Lecture notes: a nanobody on the strand face of a Wzt C-terminal domain-containing protein

The surface covered here is built mostly from β-strands, with a short loop at one edge. It is mixed in character: arginines and aspartates supply charge of both signs, phenylalanines and a leucine offer nonpolar patches, and asparagines provide polar groups for hydrogen bonding. A binder must therefore satisfy charge and cover greasy surface at the same time. The target is a Wzt C-terminal domain-containing protein from Nitrospirales, and the binder is a nanobody, a single antibody domain that reads its target through three loops, CDR1 to CDR3, helped here by some framework residues. Every structure and every binding outcome below was computed, not measured; they are plausible, but remain predictions.

Target sequence: MSLRPSLQAIVVCDTIIEDRNTGKKSLVGIFTHLASKAFPCNYPSMSIYFCVTDAEGDYTFSLTLVHLDQNKQIAENTLPTITIKNRLQIVDYGITILHVQFQSPGRYDFRLFANNEFIGNKDFVVIQAKQPAQHSPNL

Starting nanobody: DVQLQESGGGLVQAGGSLRLSCAASGSISSFYDVGWWRQAPGKEREFVARIYSNGRIDLADSVKGRFTISIDSAENTLALQMNRLKPEDTAVYYCFAFRNTDYWGQGTQVTVSS

Predicted structure:
Amino acid sequence: MSLRPSLQAIVVCDTIIEDRNTGKKSLVGIFTHLASKAFPCNYPSMSIYFCVTDAEGDYTFSLTLVHLDQNKQIAENTLPTITIKNRLQIVDYGITILHVQFQSPGRYDFRLFANNEFIGNKDFVVIQAKQPAQHSPNL
Amino acid sequence: DVQLQESGGGLVQAGGSLRLSCAASGSISSFYDVGWWRQAPGKEREFVARIYSNGRIDLADSVKGRFTISIDSAENTLALQMNRLKPEDTAVYYCFAFRNTDYWGQGTQVTVSS
């Protein structure tokens, strides 16, 4: 029986870049909200960085994206099973979800699971982008 | 196996107040989020309020300033204080909790007369 991992960090961003020489990760385009003029809108990709400790054994990490105001899942992705050898080890991972379509504005939540057990989340807001108000002279 | 049981619903005049309560068979602090949803006849179930395990509170815009959500740890209950009720608040109110999966109560009817 694998231990339930302790989530140390979870970050939503556009892209994760890993330095080939050092193995260090850079999180590019960290956001708290996304804006769109029209819905539905499409995002080609978005990424979740997460970091865990107190894990030992085999893990399948999975990520779901939920519209919180509708309680509806709109996307998911699952990493291949990975082995963590030592519960004192601190390890980090990235999961990318491709081709996400947002049907409406609202609050959205990325939910992270290890072996189907919820270990944490990160929410963000999708907002309707405003158009400049057009002032009509005949008003 | 989690059981959620709502109480406190009823008929109230517009402008009045009600307090809903939800008892859980397990510790409420064990859930990532707990909250209230409602469903009016002919409409989809809609979000009302939630408390996250870290204490953050989220309220639907339509109830901000009128409704307050809270947890009584000693009684192991979730509460919804509803003030300045409007006929538009008429609905079945459901207790909700999330831990690995969704748990729903059976619902309690709130009716606001004009």
């Amino acid at each position: 029986m694998s231990l339930r991992p302790s989530l140390q960090a979870i970050v939503v961003c556009d892209t994760i870049i890993e330095d080939r020489n050092t193995g260090k990760k850079s999180l590019v385009g960290i956001f708290t909200h996304l804006a769109s003029k029209a819905f539905p809108c499409n995002y080609p990709s978005m990424s979740i960085y997460f970091c865990v400790t107190d894990a030992e054994g085999d893990y399948t990490f999975s990520l779901t994206l939920v519209h919180l105001d509708q309680n509806k899942q709109i996307a998911e992705n699952t990493l291949p099973t990975i082995t963590i050898k030592n519960r004192l080890q601190i390890v980090d991972y990235g999961i990318t979800i491709l081709h996400v379509q947002f049907q409406s504005p609202g609050r959205y939540d990325f939910r992270l699971f290890a072996n189907n057990e919820f270990i944490g989340n990160k929410d963000f807001v999708v907002i309707q982008a405003k158009q400049p108000a057009q002032h009509s002279p005949n008003l | 196996d989690v059981q959620l049981q709502e109480s406190g619903g009823g008929l109230v005049q517009a402008g009045g107040s009600l307090r809903l309560s939800c008892a859980a068979s397990g510790s409420i602090s064990s859930f990532y989020d707990v909250g209230w949803w409602r469903q009016a006849p002919g409409k989809e179930r809609e979000f009302v309020a939630r408390i996250y395990s870290n204490g953050r509170i989220d309220l639907a815009d339509s109830v901000k300033g009128r409704f307050t959500i809270s947890i009584d740890s000693a009684e192991n209950t979730l509460a919804l204080q509803m003030n300045r009720l409007k006929p538009e608040d008429t609905a079945v109110y459901y207790c909700f909790a999330f831990r690995n999966t969704d748990y729903w109560g059976q619902g309690t009817q709130v009716t606001v007369s004009s």

Residues are numbered sequentially along each chain, not by an antibody scheme. Each trial changed the template, meaning the best design so far.

1. Trial 1 combined Y32H + Y52W + F98M + N100Q. The variant's affinity probably sank far below the template's, so the template stayed as it was. In the template, Tyr32 in CDR1 packed on target Phe118 and Asn121 and hydrogen-bonded to Asn121, while Tyr52 in CDR2 made only light contact. In CDR3, Phe98 covered target Arg111, Phe113 and Phe118, and Asn100 hydrogen-bonded to the backbone of Phe118. The variant could not be placed reliably. Trading aromatic Phe98 for flexible methionine may have hurt, but four mutations together cannot be separated.

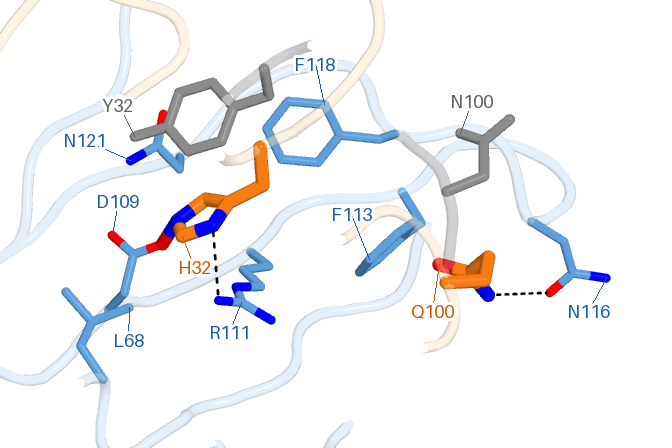
Y32H and N100Q in close-up, with the old side chains gray, the new ones orange and target residues, including Phe118 and Asn121, blue. Here and below, any dashes link polar atoms that lie close in one sampled model; the text counts only contacts that most of the models share.

2. Trial 2 made one mutation, F96N. Judged against the template, the variant's predicted hold on the target was much looser, and the mutation was dropped. Phe96, in CDR3, had only brushed target Asn71, so its contacts do not explain so large a loss. Replacing a large nonpolar ring with a small polar group may have disturbed the loop itself, but the model gave no dependable pose from which to judge.

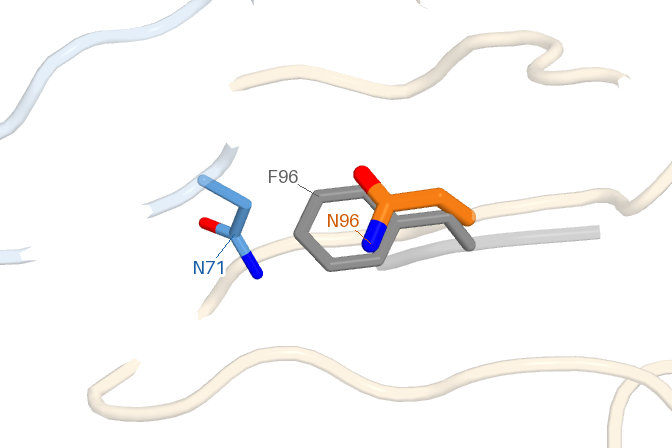
F96N in close-up beside target Asn71.

3. Trial 3 combined Y32F + D33S + F98M + N100Q. On the target: a probable, large impairment, and the template was kept. Y32F removed the hydroxyl from a residue that hydrogen-bonded to target Asn121. D33S removed the negative charge that formed a salt bridge with target Arg111. F98M and N100Q again altered the CDR3 contacts around Phe118. Lost polar and charged partners could account for part of the drop, though the combination hides each share.

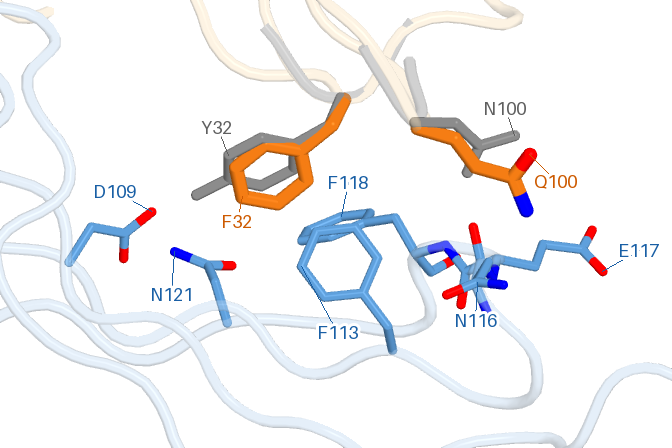
Y32F and N100Q laid onto the earlier design's pose, near target Phe118 and Asn121.

4. Trial 4 made one mutation, R99K. Introducing it was predicted to raise binding to the target, and Lys99 was carried into the template. Arg99, in CDR3, had no lasting contact with the target; Lys99 just grazed target Phe118. Both side chains are long and positively charged, so this is a conservative change, and the contacts offer no clear reason for the gain.

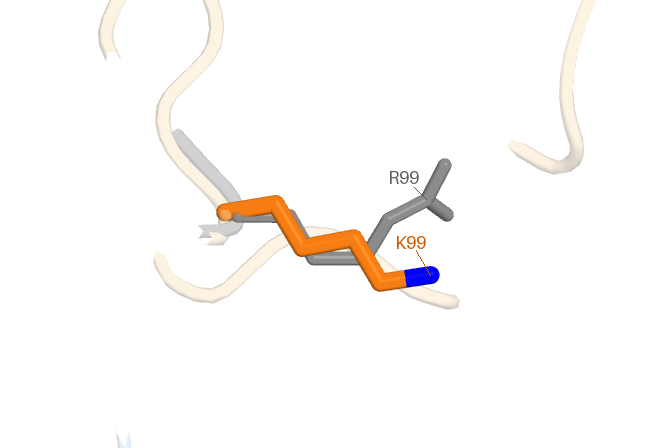
R99K in close-up, with no target residue near enough to be drawn.

5. Trial 5 combined Y32F + R50K + F96Y + D102G. Applied to the template, the set was predicted to disfavor binding strongly, and none of it was kept. Arg50, in CDR2, packed on target Leu68 and hydrogen-bonded to its backbone. Asp102, in CDR3, hydrogen-bonded to target Asn71, on which Phe96 also packed. Glycine has no side chain to replace the aspartate's bond, a plausible part of the loss, but the four effects cannot be told apart.

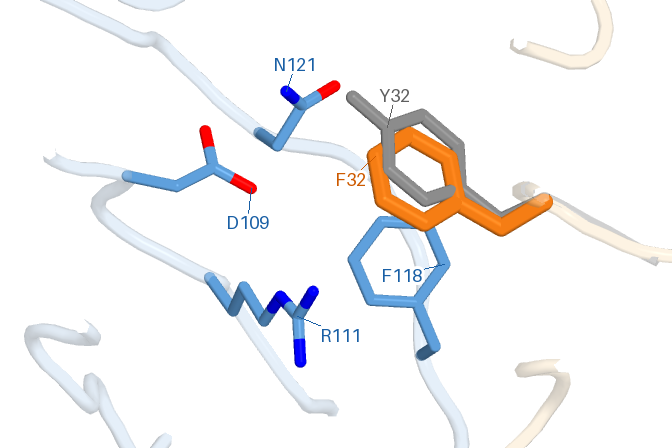
Y32F laid onto the earlier design's pose, with target Phe118 and Asn121 among the residues shown.

6. Trial 6 combined Y32I + R56N + D58W + F96N. In this variant, predicted recognition of the target was far poorer, and the template stood. Two CDR2 charges were lost: Arg56 had a salt bridge with target Asp123, though it also sat near the like charge of Arg107, and Asp58 had a salt bridge with Arg107 while lying close to the like charge of Asp69. Tryptophan cannot replace aspartate's negative charge, which may have contributed. F96N, already poor by itself in trial 2, clouds the reading.

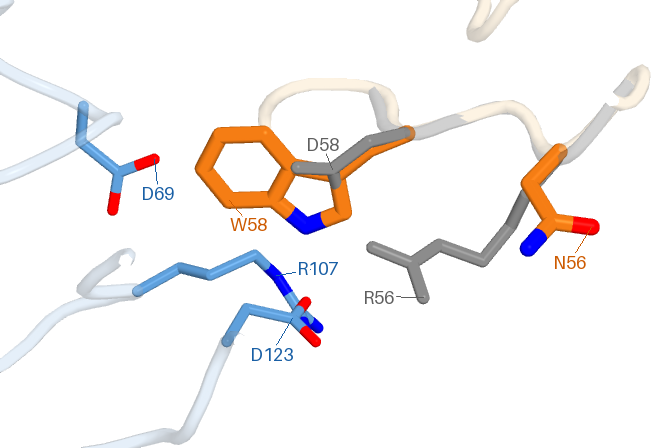
R56N and D58W laid onto the earlier design's pose, near target Asp69, Arg107 and Asp123.

7. Trial 7 made one mutation, D33I. The variant's affinity probably rose above the template's, and Ile33 was carried forward. Asp33, in CDR1, had formed a salt bridge with target Arg111; Ile33 gave that up for light contact with Leu68 and Arg111. Nearby, Arg50 lost its hydrogen bond to the backbone of Leu68 and came close to the like charge of Arg107, while Asp58 moved away from Asp69. A nonpolar side chain may simply suit the neighborhood of Leu68 better, although the listed contacts alone would not have foretold a gain.

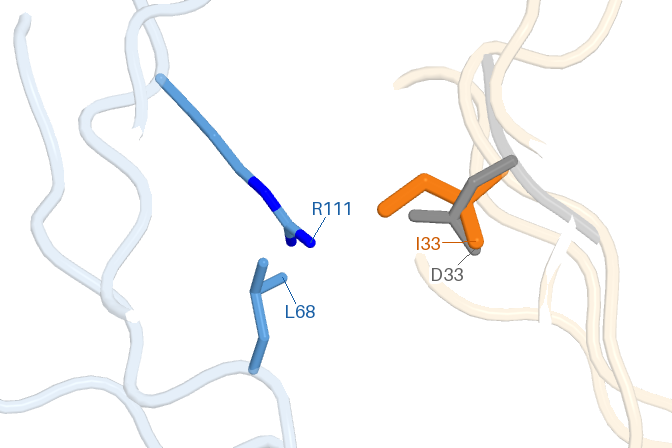
D33I in close-up beside target Leu68 and Arg111.

8. Trial 8 combined Y32H + R50K + Y52V + D58A. Judged against the template, the variant's predicted hold on the target was much looser, and nothing was kept. By now Tyr32 hydrogen-bonded to target Asp109 and Asn121, Arg50 formed a salt bridge with Asp69, and Asp58 still paired with Arg107. Alanine cannot carry Asp58's charge, so losing that pairing is a likely contributor. The uncertain model of the variant allows no finer division.

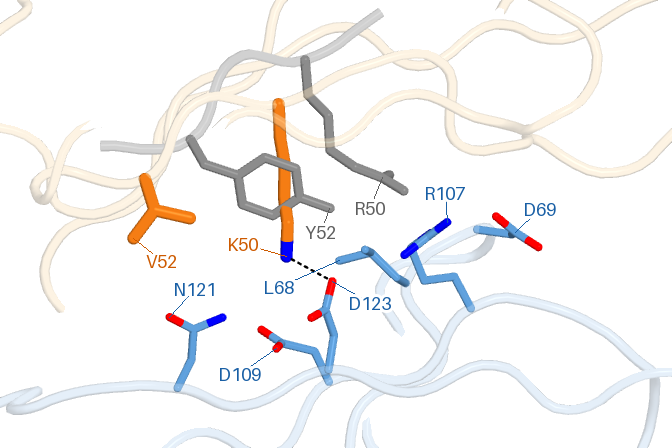
Y52V and R50K in close-up, with target Leu68, Asp69 and Arg107 among the residues shown.

9. Trial 9 combined Y52M + N54S + R56T + N100S. On the target: a probable improvement, and all four mutations entered the template. Met52 packed on target Leu68, Arg107 and Asp123, where Tyr52 had made only passing contact. Thr56 gave up the salt bridge with Asp123 but also the nearby like charge of Arg107. Residue 54 had no steady contact before or after. Ser100 lost the hydrogen bond to the backbone of Phe118 yet packed on that residue. Elsewhere, Ile33 settled onto Leu68 and Arg50 regained its bond to the Leu68 backbone, while Phe96 and Phe98 each lost a contact. Better nonpolar cover around Leu68 may explain the gain, but no single mutation can claim it.

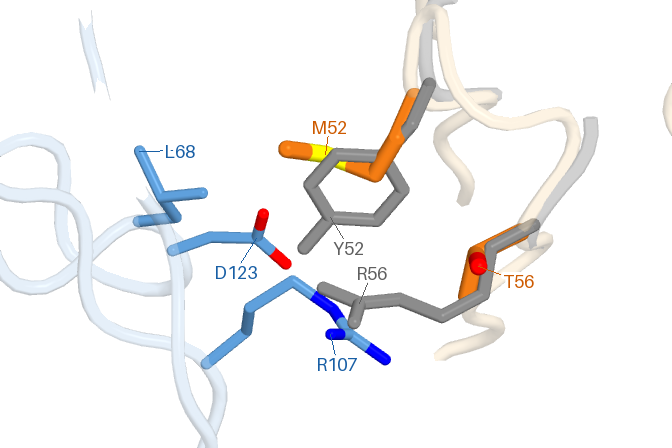
Y52M and R56T, with the old binder laid onto the new pose, near target Leu68, Arg107 and Asp123.

10. Trial 10 combined S29N + T56K + F98R + S100H. Introducing the set was predicted to lower binding to the target greatly, and it was rejected. Ser29 had no steady contact and Thr56 only touched Arg107, but Phe98 packed on target Arg111 and Phe118. F98R put a positive charge where Arg111 already supplies one, and T56K did likewise near Arg107. Repulsion is a reasonable suspicion, not a demonstrated cause.

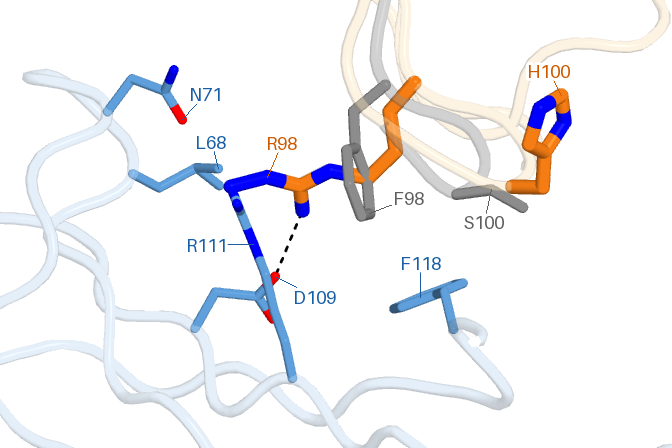
F98R and S100H in close-up, with target Arg111 and Phe118 among the residues shown.

11. Trial 11 made one mutation, F98L. Applied to the template, it was predicted to disfavor binding strongly, and Phe98 stayed. Leucine is nonpolar too, so greasiness alone was evidently not enough in the model. What it lacks is the aromatic ring that packed on target Arg111 and Phe118, and that is the likeliest reason for the loss.

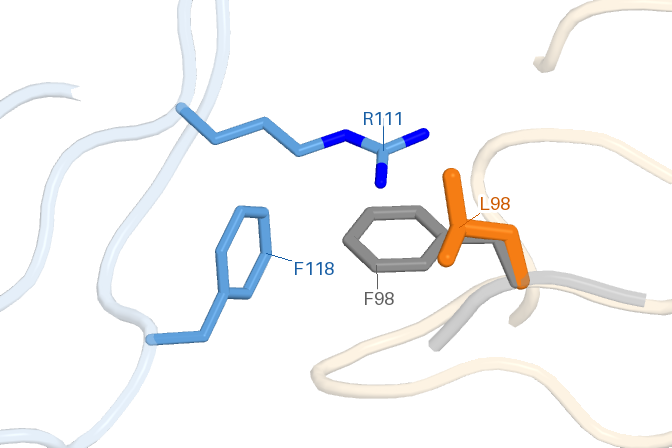
F98L laid onto the earlier design's pose, beside target Arg111 and Phe118.

12. Trial 12 made one mutation, R50H. In this variant, predicted recognition of the target was far poorer, and Arg50 was retained. Here the model did show a pose: His50 still packed on target Leu68, but the hydrogen bond to the Leu68 backbone and the salt bridge with Asp69 were gone. Relief from the like charge of Arg107 did not compensate. Histidine is shorter and less reliably charged, which probably explains the loss.

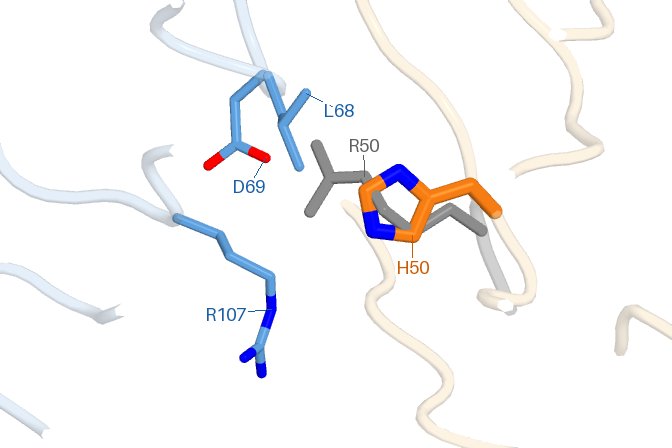
R50H in close-up near target Leu68, Asp69 and Arg107.

13. Trial 13 made one mutation, Y32I. The variant's affinity probably stayed level with the template's, so the template was left unchanged. Tyr32 was by then packing on target Phe118 without a hydrogen bond, and Ile32 packed on both Phe118 and Asn121. One nonpolar surface apparently did the work of the other.

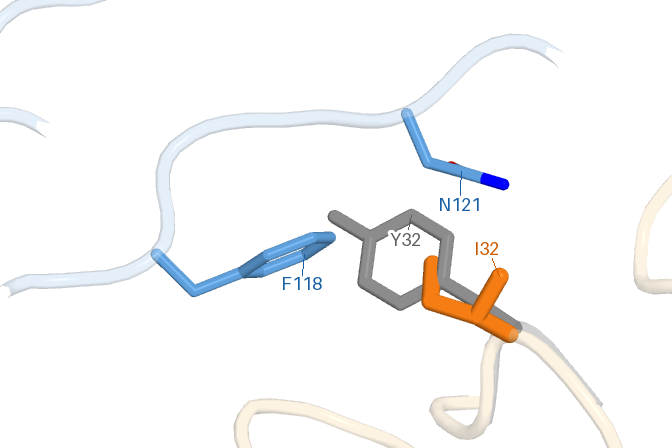
Y32I in close-up beside target Phe118 and Asn121.

14. Trial 14 combined Y32L + I33Y + D58Q + S100I. Judged against the template, the variant's predicted hold on the target was much looser, and the set was discarded. Tyr32 and Ser100 had packed on target Phe118, Ile33 on Leu68, and Asp58 had both packed on Arg107 and formed a salt bridge with it. Glutamine is polar but uncharged, so that salt bridge could not survive; how much the other three mutations added is unknown.

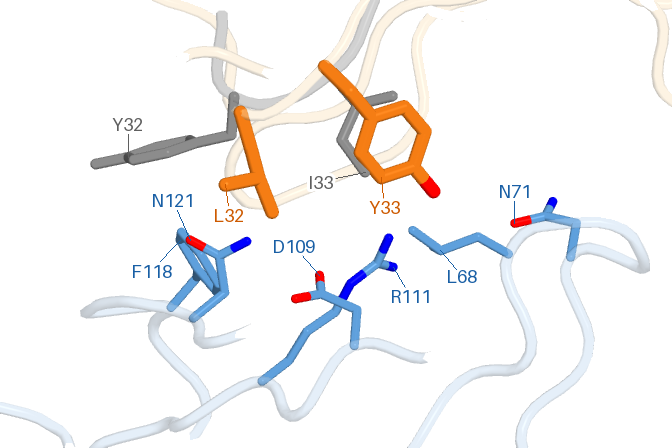
Y32L and I33Y laid onto the earlier design's pose, with target Leu68 and Phe118 among the residues shown.

15. Trial 15 made one mutation, F98Q. On the target: a probable, large impairment, and the template kept Phe98. Glutamine replaced a nonpolar ring with a polar, uncharged chain at the spot facing target Arg111 and Phe118. Losing that aromatic cover is the probable reason, though the variant's own pose was too uncertain to inspect.

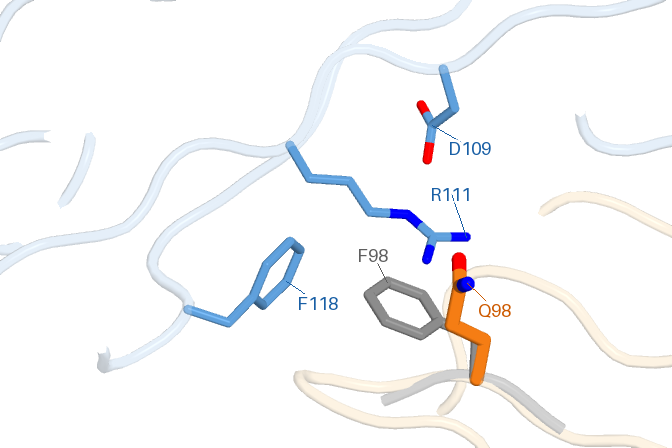
F98Q laid onto the earlier design's pose, with target Asp109, Arg111 and Phe118 shown.

The best design overall was the template left by trial 9, carrying R99K, D33I, Y52M, N54S, R56T and N100S. It was predicted to bind far better than the starting nanobody.

Final nanobody: DVQLQESGGGLVQAGGSLRLSCAASGSISSFYIVGWWRQAPGKEREFVARIMSSGTIDLADSVKGRFTISIDSAENTLALQMNRLKPEDTAVYYCFAFKSTDYWGQGTQVTVSS

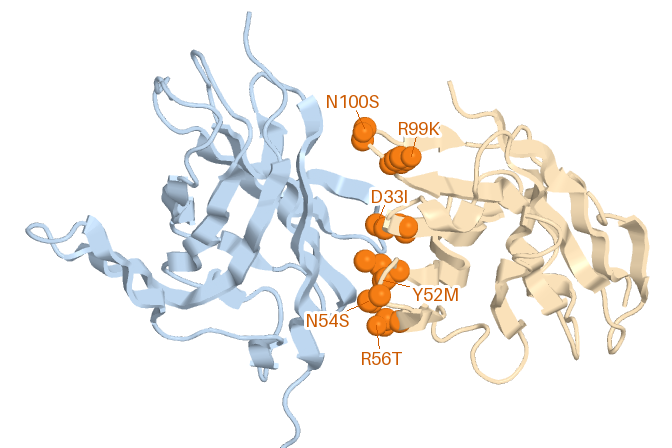
The whole final complex, with the target pale blue, the binder pale orange and the side chains that differ from the start shown as orange spheres.

What does this target want from a binder? The predictions favor an aromatic phenylalanine at position 98, over target Arg111 and Phe118: leucine and glutamine each failed there alone, and methionine and arginine failed in combinations. They favor arginine at 50, where it reaches both the Leu68 backbone and Asp69; histidine alone was much worse, and lysine appeared only in failed sets. Position 96 should not become asparagine, though its contacts do not say why.

Other lessons are softer. Aspartate at 58 pairs with target Arg107, and every set that removed it did badly, but it was never tested alone. Asp102, which in the final model bonds to Asn71 and pairs with Arg111, was likewise changed only in company. Near Leu68, isoleucine at 33 was favored over aspartate, and methionine at 52 arrived with a successful set. Position 32 accepts tyrosine or isoleucine against Phe118. Small serine at 100 and threonine at 56 came with that same set, so their separate worth is unknown. Trp37 and Phe47, framework residues resting near Asp69, were never varied. Above all, avoid giving up the ring at 98 or the charge at 50, and be wary of adding positive charge beside Arg107 and Arg111.